Interviewer: A lysine on a helix of our target, a thioredoxin domain-containing protein, meets two aspartates and an aromatic ring from a nanobody.

The target is: MFTAIQDMDFRSTVQSLETGVIIFVKKLCPHCKNMLKVLEKFQAIIPGVPVFTVDSEECPNSMDLAGVERVPTVCVVKKGEISAQKNGLMNPREMAAFYEAA

The starting nanobody is: QVQLQESGGGLVQAGGSLRLSCAASGYTFSNYNFGWYRQAPGKEREFVAAIFTDGDTDYADSVKGRFTISRDNAKNTVYLQMNSLKPEDTAVYYCAAVDVIESGKTYWGQGTQVTVSS

This is the structural model for those sequences.
């Protein structure tokens, strides 16, 4: 289970991360569940990258701050800023490549 | 707390084979993804292979087709079969367990040396 970020903590959490991954999800979302499983495998390919979730239905301000309109959306954080984001599904190797290129 | 111990390293001629083992602390770790990683002197640690809780596997491009990761849940052991070894495979090989329940929590072994001579 990944750590959930509350709406009020989103900005400070992003700014605190030297590196990390944040995924925007919602309840009853099969694609979100699939991408969460991909992120578990990603953490074995690239160990030591923290992963967080944001519930899009409970966190409208986080959605606005990140410019996210659809779920699942994965954001890569580098040096306290969102350096890349991608909506939809990836496999674990695609996720690792996306993370490294961000 | 999980403890991991690698074994099976050694000196081998190019073209040879070795089988590495990673023994876990006597319990079944069905909730862990496992990986093998390697670090050559003066280089960063790099991913070699992973075996996931669903039995799927993944490999670095440099070892694909030559190395095979597997697990034996009865023995709580992960293996890396290394065939067609090359001098560039020379490194300390580490195994790690990555917890899917406490996501991202990673437990490392102490490493085993593999040296491939030409």

What does their interface look like?

Designer: The complexes are models, so every structure and binding outcome here is computed rather than measured. Numbering runs sequentially along each chain, without an antibody scheme. That lysine, target Lys41, meets Phe52, Asp54 and Asp56 of the binder's CDR2 loop. Target Arg93 pairs with binder Asp58 and Asp61. CDR3 lies along the target's amino terminus and Gln43, while framework aromatics cover target Ile45 and Pro47. Each variant is built from, and compared with, the incumbent, the best design so far.

Interviewer: Is predicted binding diminished in the p.Phe52Trp variant?

Designer: Yes, greatly. Binder Phe52 rests against target Lys41 and Ala44, whereas tryptophan yields no reliable complex. Its double ring may be too large to fit beside the helix.

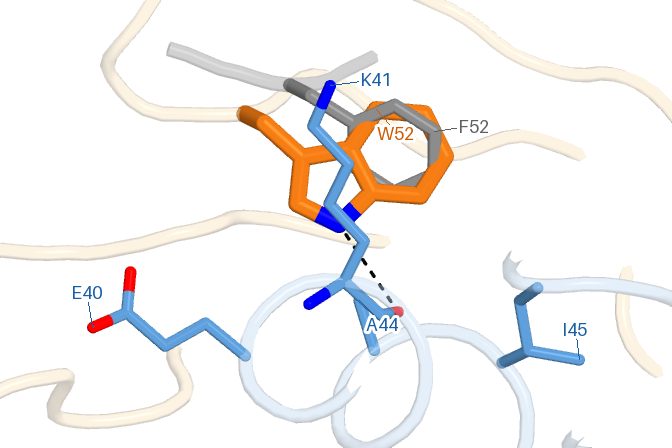
The p.Phe52Trp replacement, old side chain gray and new orange, with target Glu40, Lys41, Ala44 and Ile45 in blue. Each close-up shows one of several predicted models, with close polar atoms joined by dashes; the text follows the consensus of the predictions, so the two can differ.

Interviewer: Which way does modelled affinity move with p.Asp58Asn?

Designer: It stays about level, and the incumbent remains. This CDR2 residue trades its salt bridge with target Arg93 for contact with target Ile45, suggesting that the charge is dispensable or its loss offset.

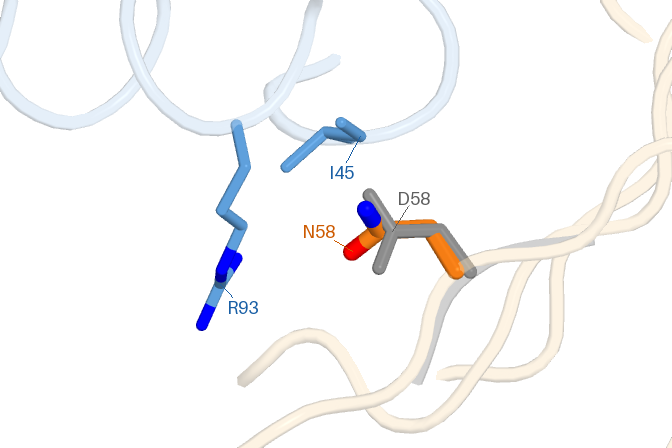
The p.Asp58Asn replacement with target Ile45 and Arg93.

Interviewer: Your verdict on p.Ser103Val: help, hindrance or neither?

Designer: A predicted hindrance. Valine still lies against target Met1 and Phe2, but lacks the hydroxyl that bonds to Met1's backbone. Binder Val100, nearby in CDR3, also loses its backbone hydrogen bond to that methionine.

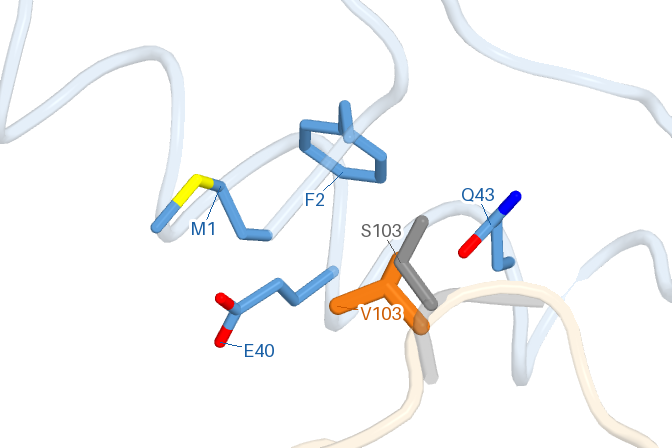
The p.Ser103Val replacement with target Met1, Phe2, Glu40 and Gln43.

Interviewer: Is p.Asn33Thr with p.Gly104Trp predicted to improve on the incumbent?

Designer: No, a large step backward. In the incumbent, CDR1's Asn33 hydrogen-bonds to target Glu40's backbone, and the backbone of CDR3's Gly104 to target Gln43. The variant cannot be placed with confidence. Tryptophan might crowd the loop, but either replacement could be responsible.

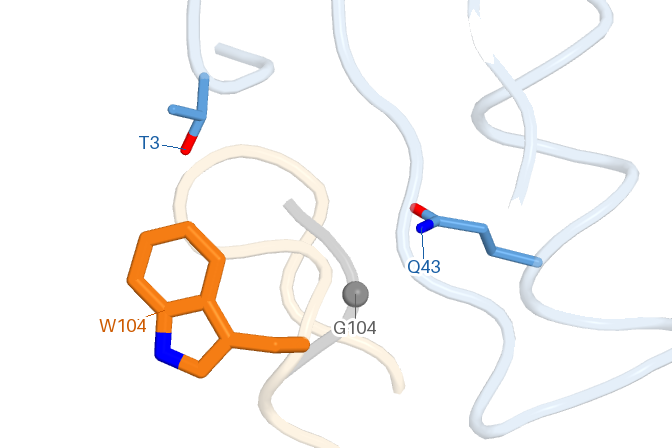
The p.Gly104Trp replacement, overlaid on the earlier pose, with target Thr3 and Gln43.

Interviewer: Does p.Phe52Gln with p.Ser103Asn diminish expected binding?

Designer: Yes, severely, and no dependable arrangement emerges. The binder gives up both the ring against target Lys41 and the hydroxyl bonded to target Met1, and their effects cannot be separated.

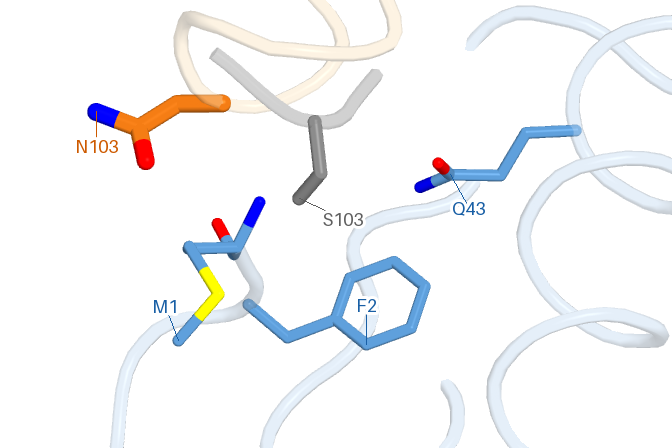
The p.Ser103Asn replacement, overlaid on the earlier pose, with target Met1, Phe2 and Gln43.

Interviewer: Where does computed affinity go with p.Asp54Leu and p.Val98Arg?

Designer: Sharply downward, with the docking uncertain. Leucine cannot keep the salt bridge to target Lys41, and arginine puts a long, charged chain where CDR3's compact valine meets target Gln43 and Ala44. Either could hurt.

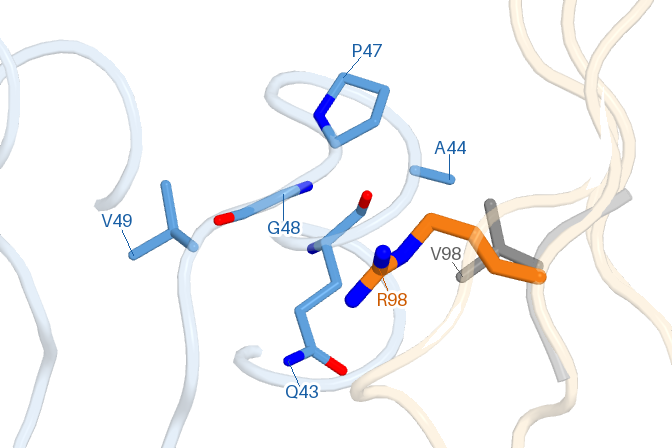
The p.Val98Arg replacement, overlaid on the earlier pose, with target Gln43, Ala44 and Pro47.

Interviewer: Does p.Gly104Ser help, hinder or do neither?

Designer: It hinders predicted binding. A hydrogen bond to target Gln43 survives, now made by the side chain instead of the backbone. Perhaps glycine allows a loop shape that serine strains.

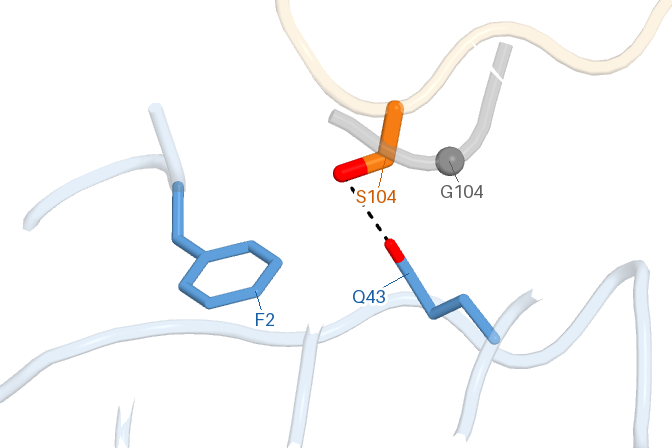
The p.Gly104Ser replacement with target Phe2 and Gln43.

Interviewer: Is p.Thr106Phe an expected improvement?

Designer: No, a major setback. This CDR3 threonine only grazes target Pro47, while phenylalanine presses against target Gln43, Pro47 and Gly48. The added contact does not explain the loss, though the bulk might disturb how the binder sits.

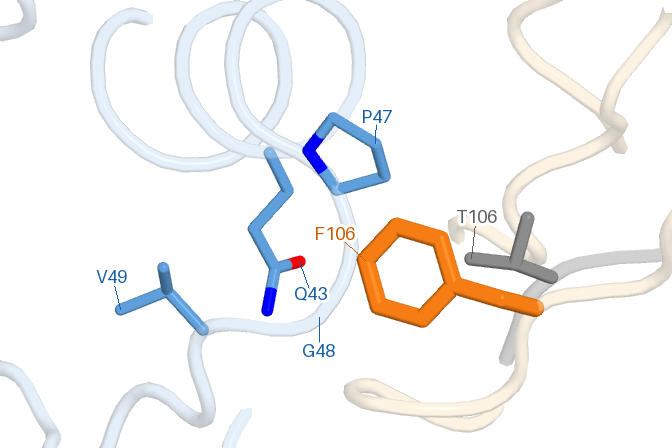
The p.Thr106Phe replacement with target Gln43, Pro47, Gly48 and Val49.

Interviewer: Is modelled binding weakened by p.Tyr59His with p.Thr106Leu?

Designer: Yes, drastically. The incumbent bonds to target Arg93 through the backbone of CDR2's Tyr59, and its Thr106 skims target Pro47. With no trustworthy structure for the variant, the cause stays unclear.

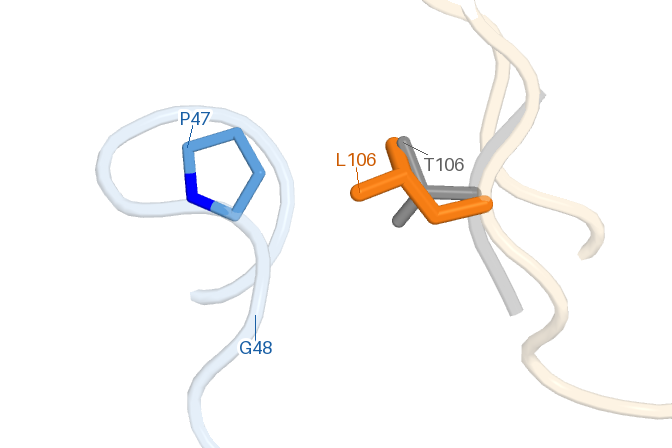
The p.Thr106Leu replacement, overlaid on the earlier pose, with target Pro47 and Gly48.

Interviewer: Which direction does predicted affinity take with p.Asp54Asn?

Designer: Steeply downward, leaving no convincing complex. Asparagine is nearly aspartate's shape but neutral, so the charge pairing with target Lys41 appears important. The same exchange is tolerated at binder position 58: salt bridges need not be equally valuable.

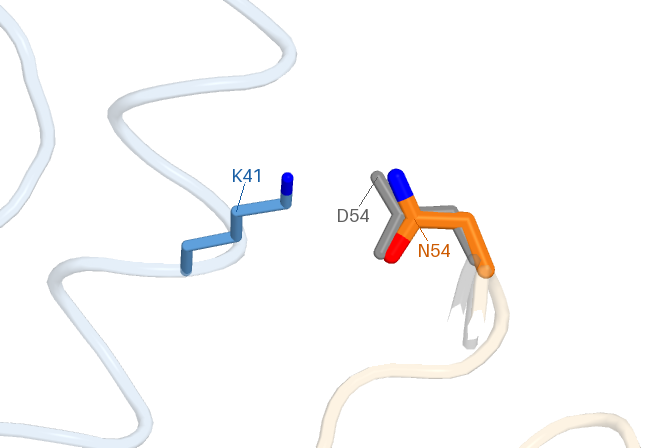
The p.Asp54Asn replacement, overlaid on the earlier pose, with target Lys41.

Interviewer: What is the verdict on p.Tyr59Phe with p.Gly104Ser?

Designer: A hindrance to computed binding. Binder residue 59 loses its backbone bond to target Arg93 and merely brushes it, while binder Lys64 no longer holds its like charge nearby. Serine again bonds to target Gln43. Since serine alone is unfavorable, phenylalanine cannot be assigned the blame.

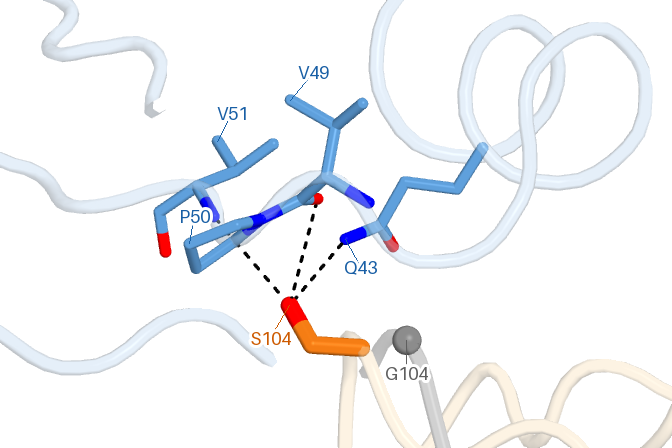
The p.Gly104Ser replacement with target Gln43, Val49, Pro50 and Val51.

Interviewer: Is p.Phe52Pro predicted to beat the incumbent?

Designer: No, it falls far behind, with no reliable placement. Proline removes the aromatic face that meets target Lys41 and Ala44, and its constrained backbone may reshape CDR2.

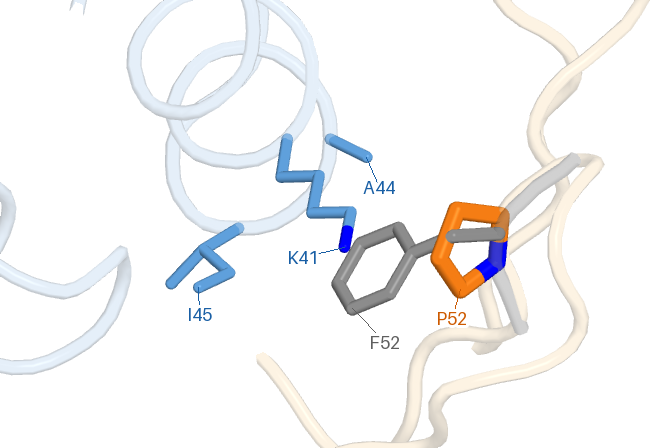
The p.Phe52Pro replacement, overlaid on the earlier pose, with target Lys41, Ala44 and Ile45.

Interviewer: Is expected binding diminished with p.Asn33Asp and p.Phe52Ala?

Designer: Yes, greatly, and the geometry is unresolved. Aspartate cannot donate asparagine's hydrogen bond to target Glu40's backbone and might repel that acidic residue, while alanine strips away the ring against the helix. Both are plausible causes.

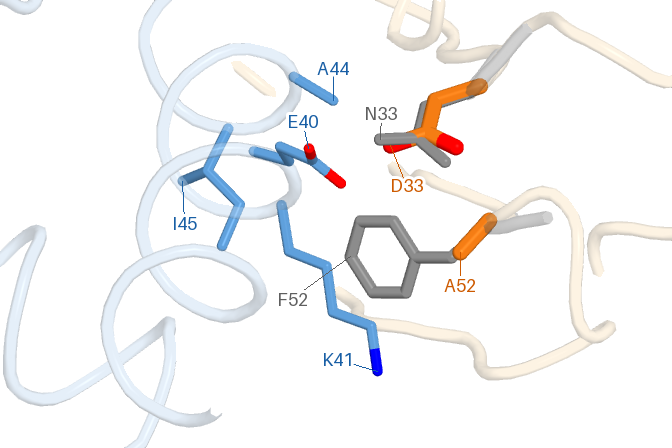
The p.Asn33Asp and p.Phe52Ala replacements, overlaid on the earlier pose, with target Glu40, Lys41, Ala44 and Ile45.

Interviewer: How does modelled affinity move with p.Asp54Thr and p.Val98Thr?

Designer: Far downward, without a secure fit. The charge facing target Lys41 disappears, and a polar hydroxyl enters the spot against target Gln43 and Ala44. Losing binder Asp54 may suffice, so this says little about position 98.

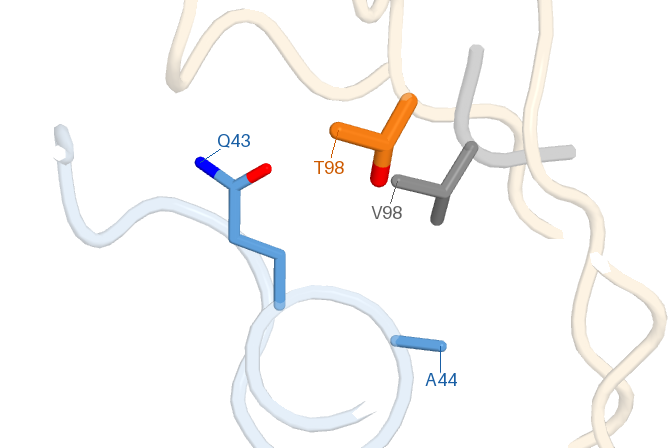
The p.Val98Thr replacement with target Gln43 and Ala44.

Interviewer: Is p.Glu102Asp a help, a hindrance or neither?

Designer: A predicted help, and this variant becomes the incumbent. The CDR3 glutamate has no steady target contact, and the shorter aspartate scarcely reaches target Met1. Binder Val100 gains contact with target Glu40, while binder Ile101 and Ser103 lose hydrogen bonds to Met1's backbone. The loop may settle differently, but the contacts do not clearly explain the gain.

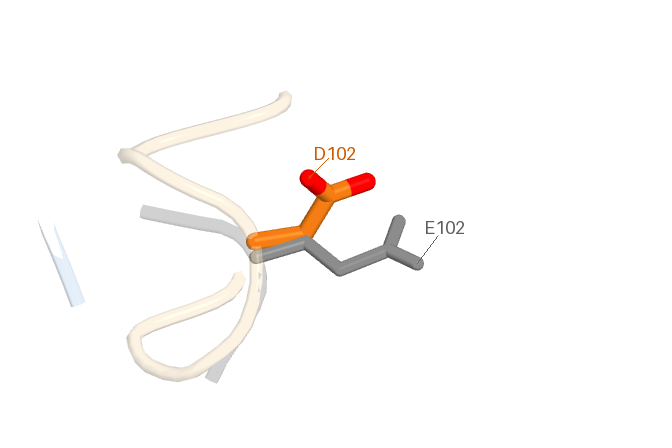
The p.Glu102Asp replacement, with no target residue close enough to draw.

Interviewer: Is adding p.Thr106Ile expected to improve on that incumbent?

Designer: No, a step backward. Threonine lightly touches target Pro47 and Gly48, whereas isoleucine sits against Pro47, and binder Ile101 regains its backbone bond to target Met1. Those gains do not account for the decline. A small, polar side chain may simply suit this position.

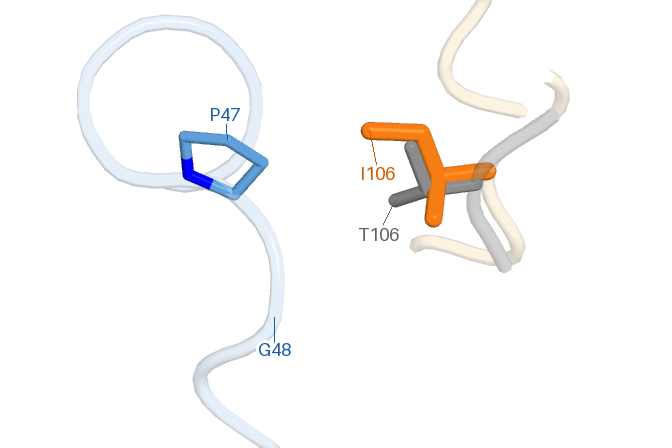
The p.Thr106Ile replacement with target Pro47 and Gly48.

Interviewer: Is predicted binding diminished by p.Phe52Tyr with p.Ile101Leu?

Designer: No, it is enhanced, and both are kept. Tyrosine holds a ring against target Lys41, though no longer against Ala44. Leucine in CDR3, like isoleucine, only grazes target Met1. Binder Ser103 recovers its bond to Met1's backbone, while binder Asp58 loses its salt bridge with target Arg93. Neither replacement is tested alone, so the credit belongs to the pair.

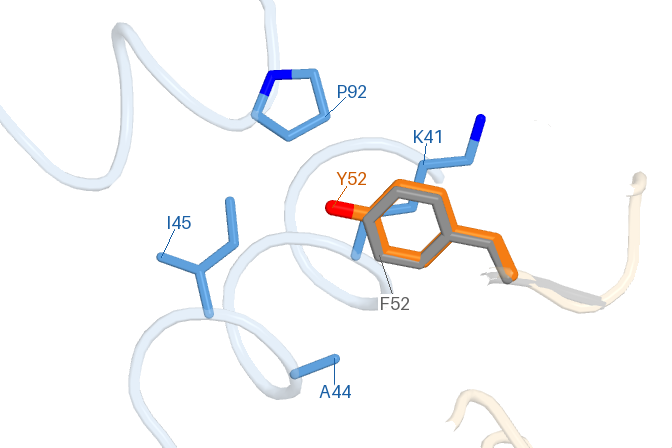
The p.Phe52Tyr replacement with target Lys41, Ala44, Ile45 and Pro92.

Interviewer: Which design is best overall?

Designer: The one carrying p.Phe52Tyr, p.Ile101Leu and p.Glu102Asp. It is predicted to bind far better than the start, with a confidently modelled interface.

Its sequence is: QVQLQESGGGLVQAGGSLRLSCAASGYTFSNYNFGWYRQAPGKEREFVAAIYTDGDTDYADSVKGRFTISRDNAKNTVYLQMNSLKPEDTAVYYCAAVDVLDSGKTYWGQGTQVTVSS

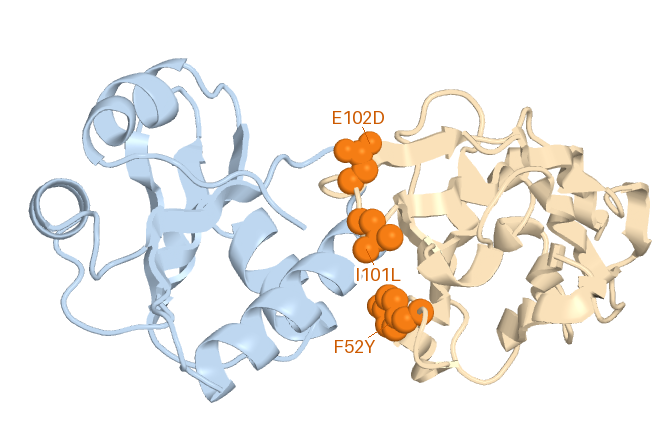
The whole final complex, target pale blue and binder pale orange, with side chains that differ from the start as orange spheres.

Interviewer: What does this target want from a binder?

Designer: At target Lys41, the predictions favor a negative charge at binder position 54 and a single aromatic ring at 52, phenylalanine or tyrosine. Along target Met1 and Gln43, they favor a CDR3 with the short acid Asp102, the hydroxyl of Ser103 and the minimal Gly104. Binder Leu101 is supported only alongside Tyr52.

The final model also sets binder Asn33 and Val100 against target Glu40, binder Val98 against target Gln43 and Ala44, and binder Asp61 against target Arg93. The framework aromatics Tyr37, Phe47 and Trp108 cover target Ile45 and Pro47. No variant isolates these contributions.

The predictions argue against neutralizing binder Asp54, putting tryptophan or proline at 52, placing valine at 103, giving 104 a side chain, or exchanging Thr106 for a larger hydrophobic residue, even one that touches more of the target.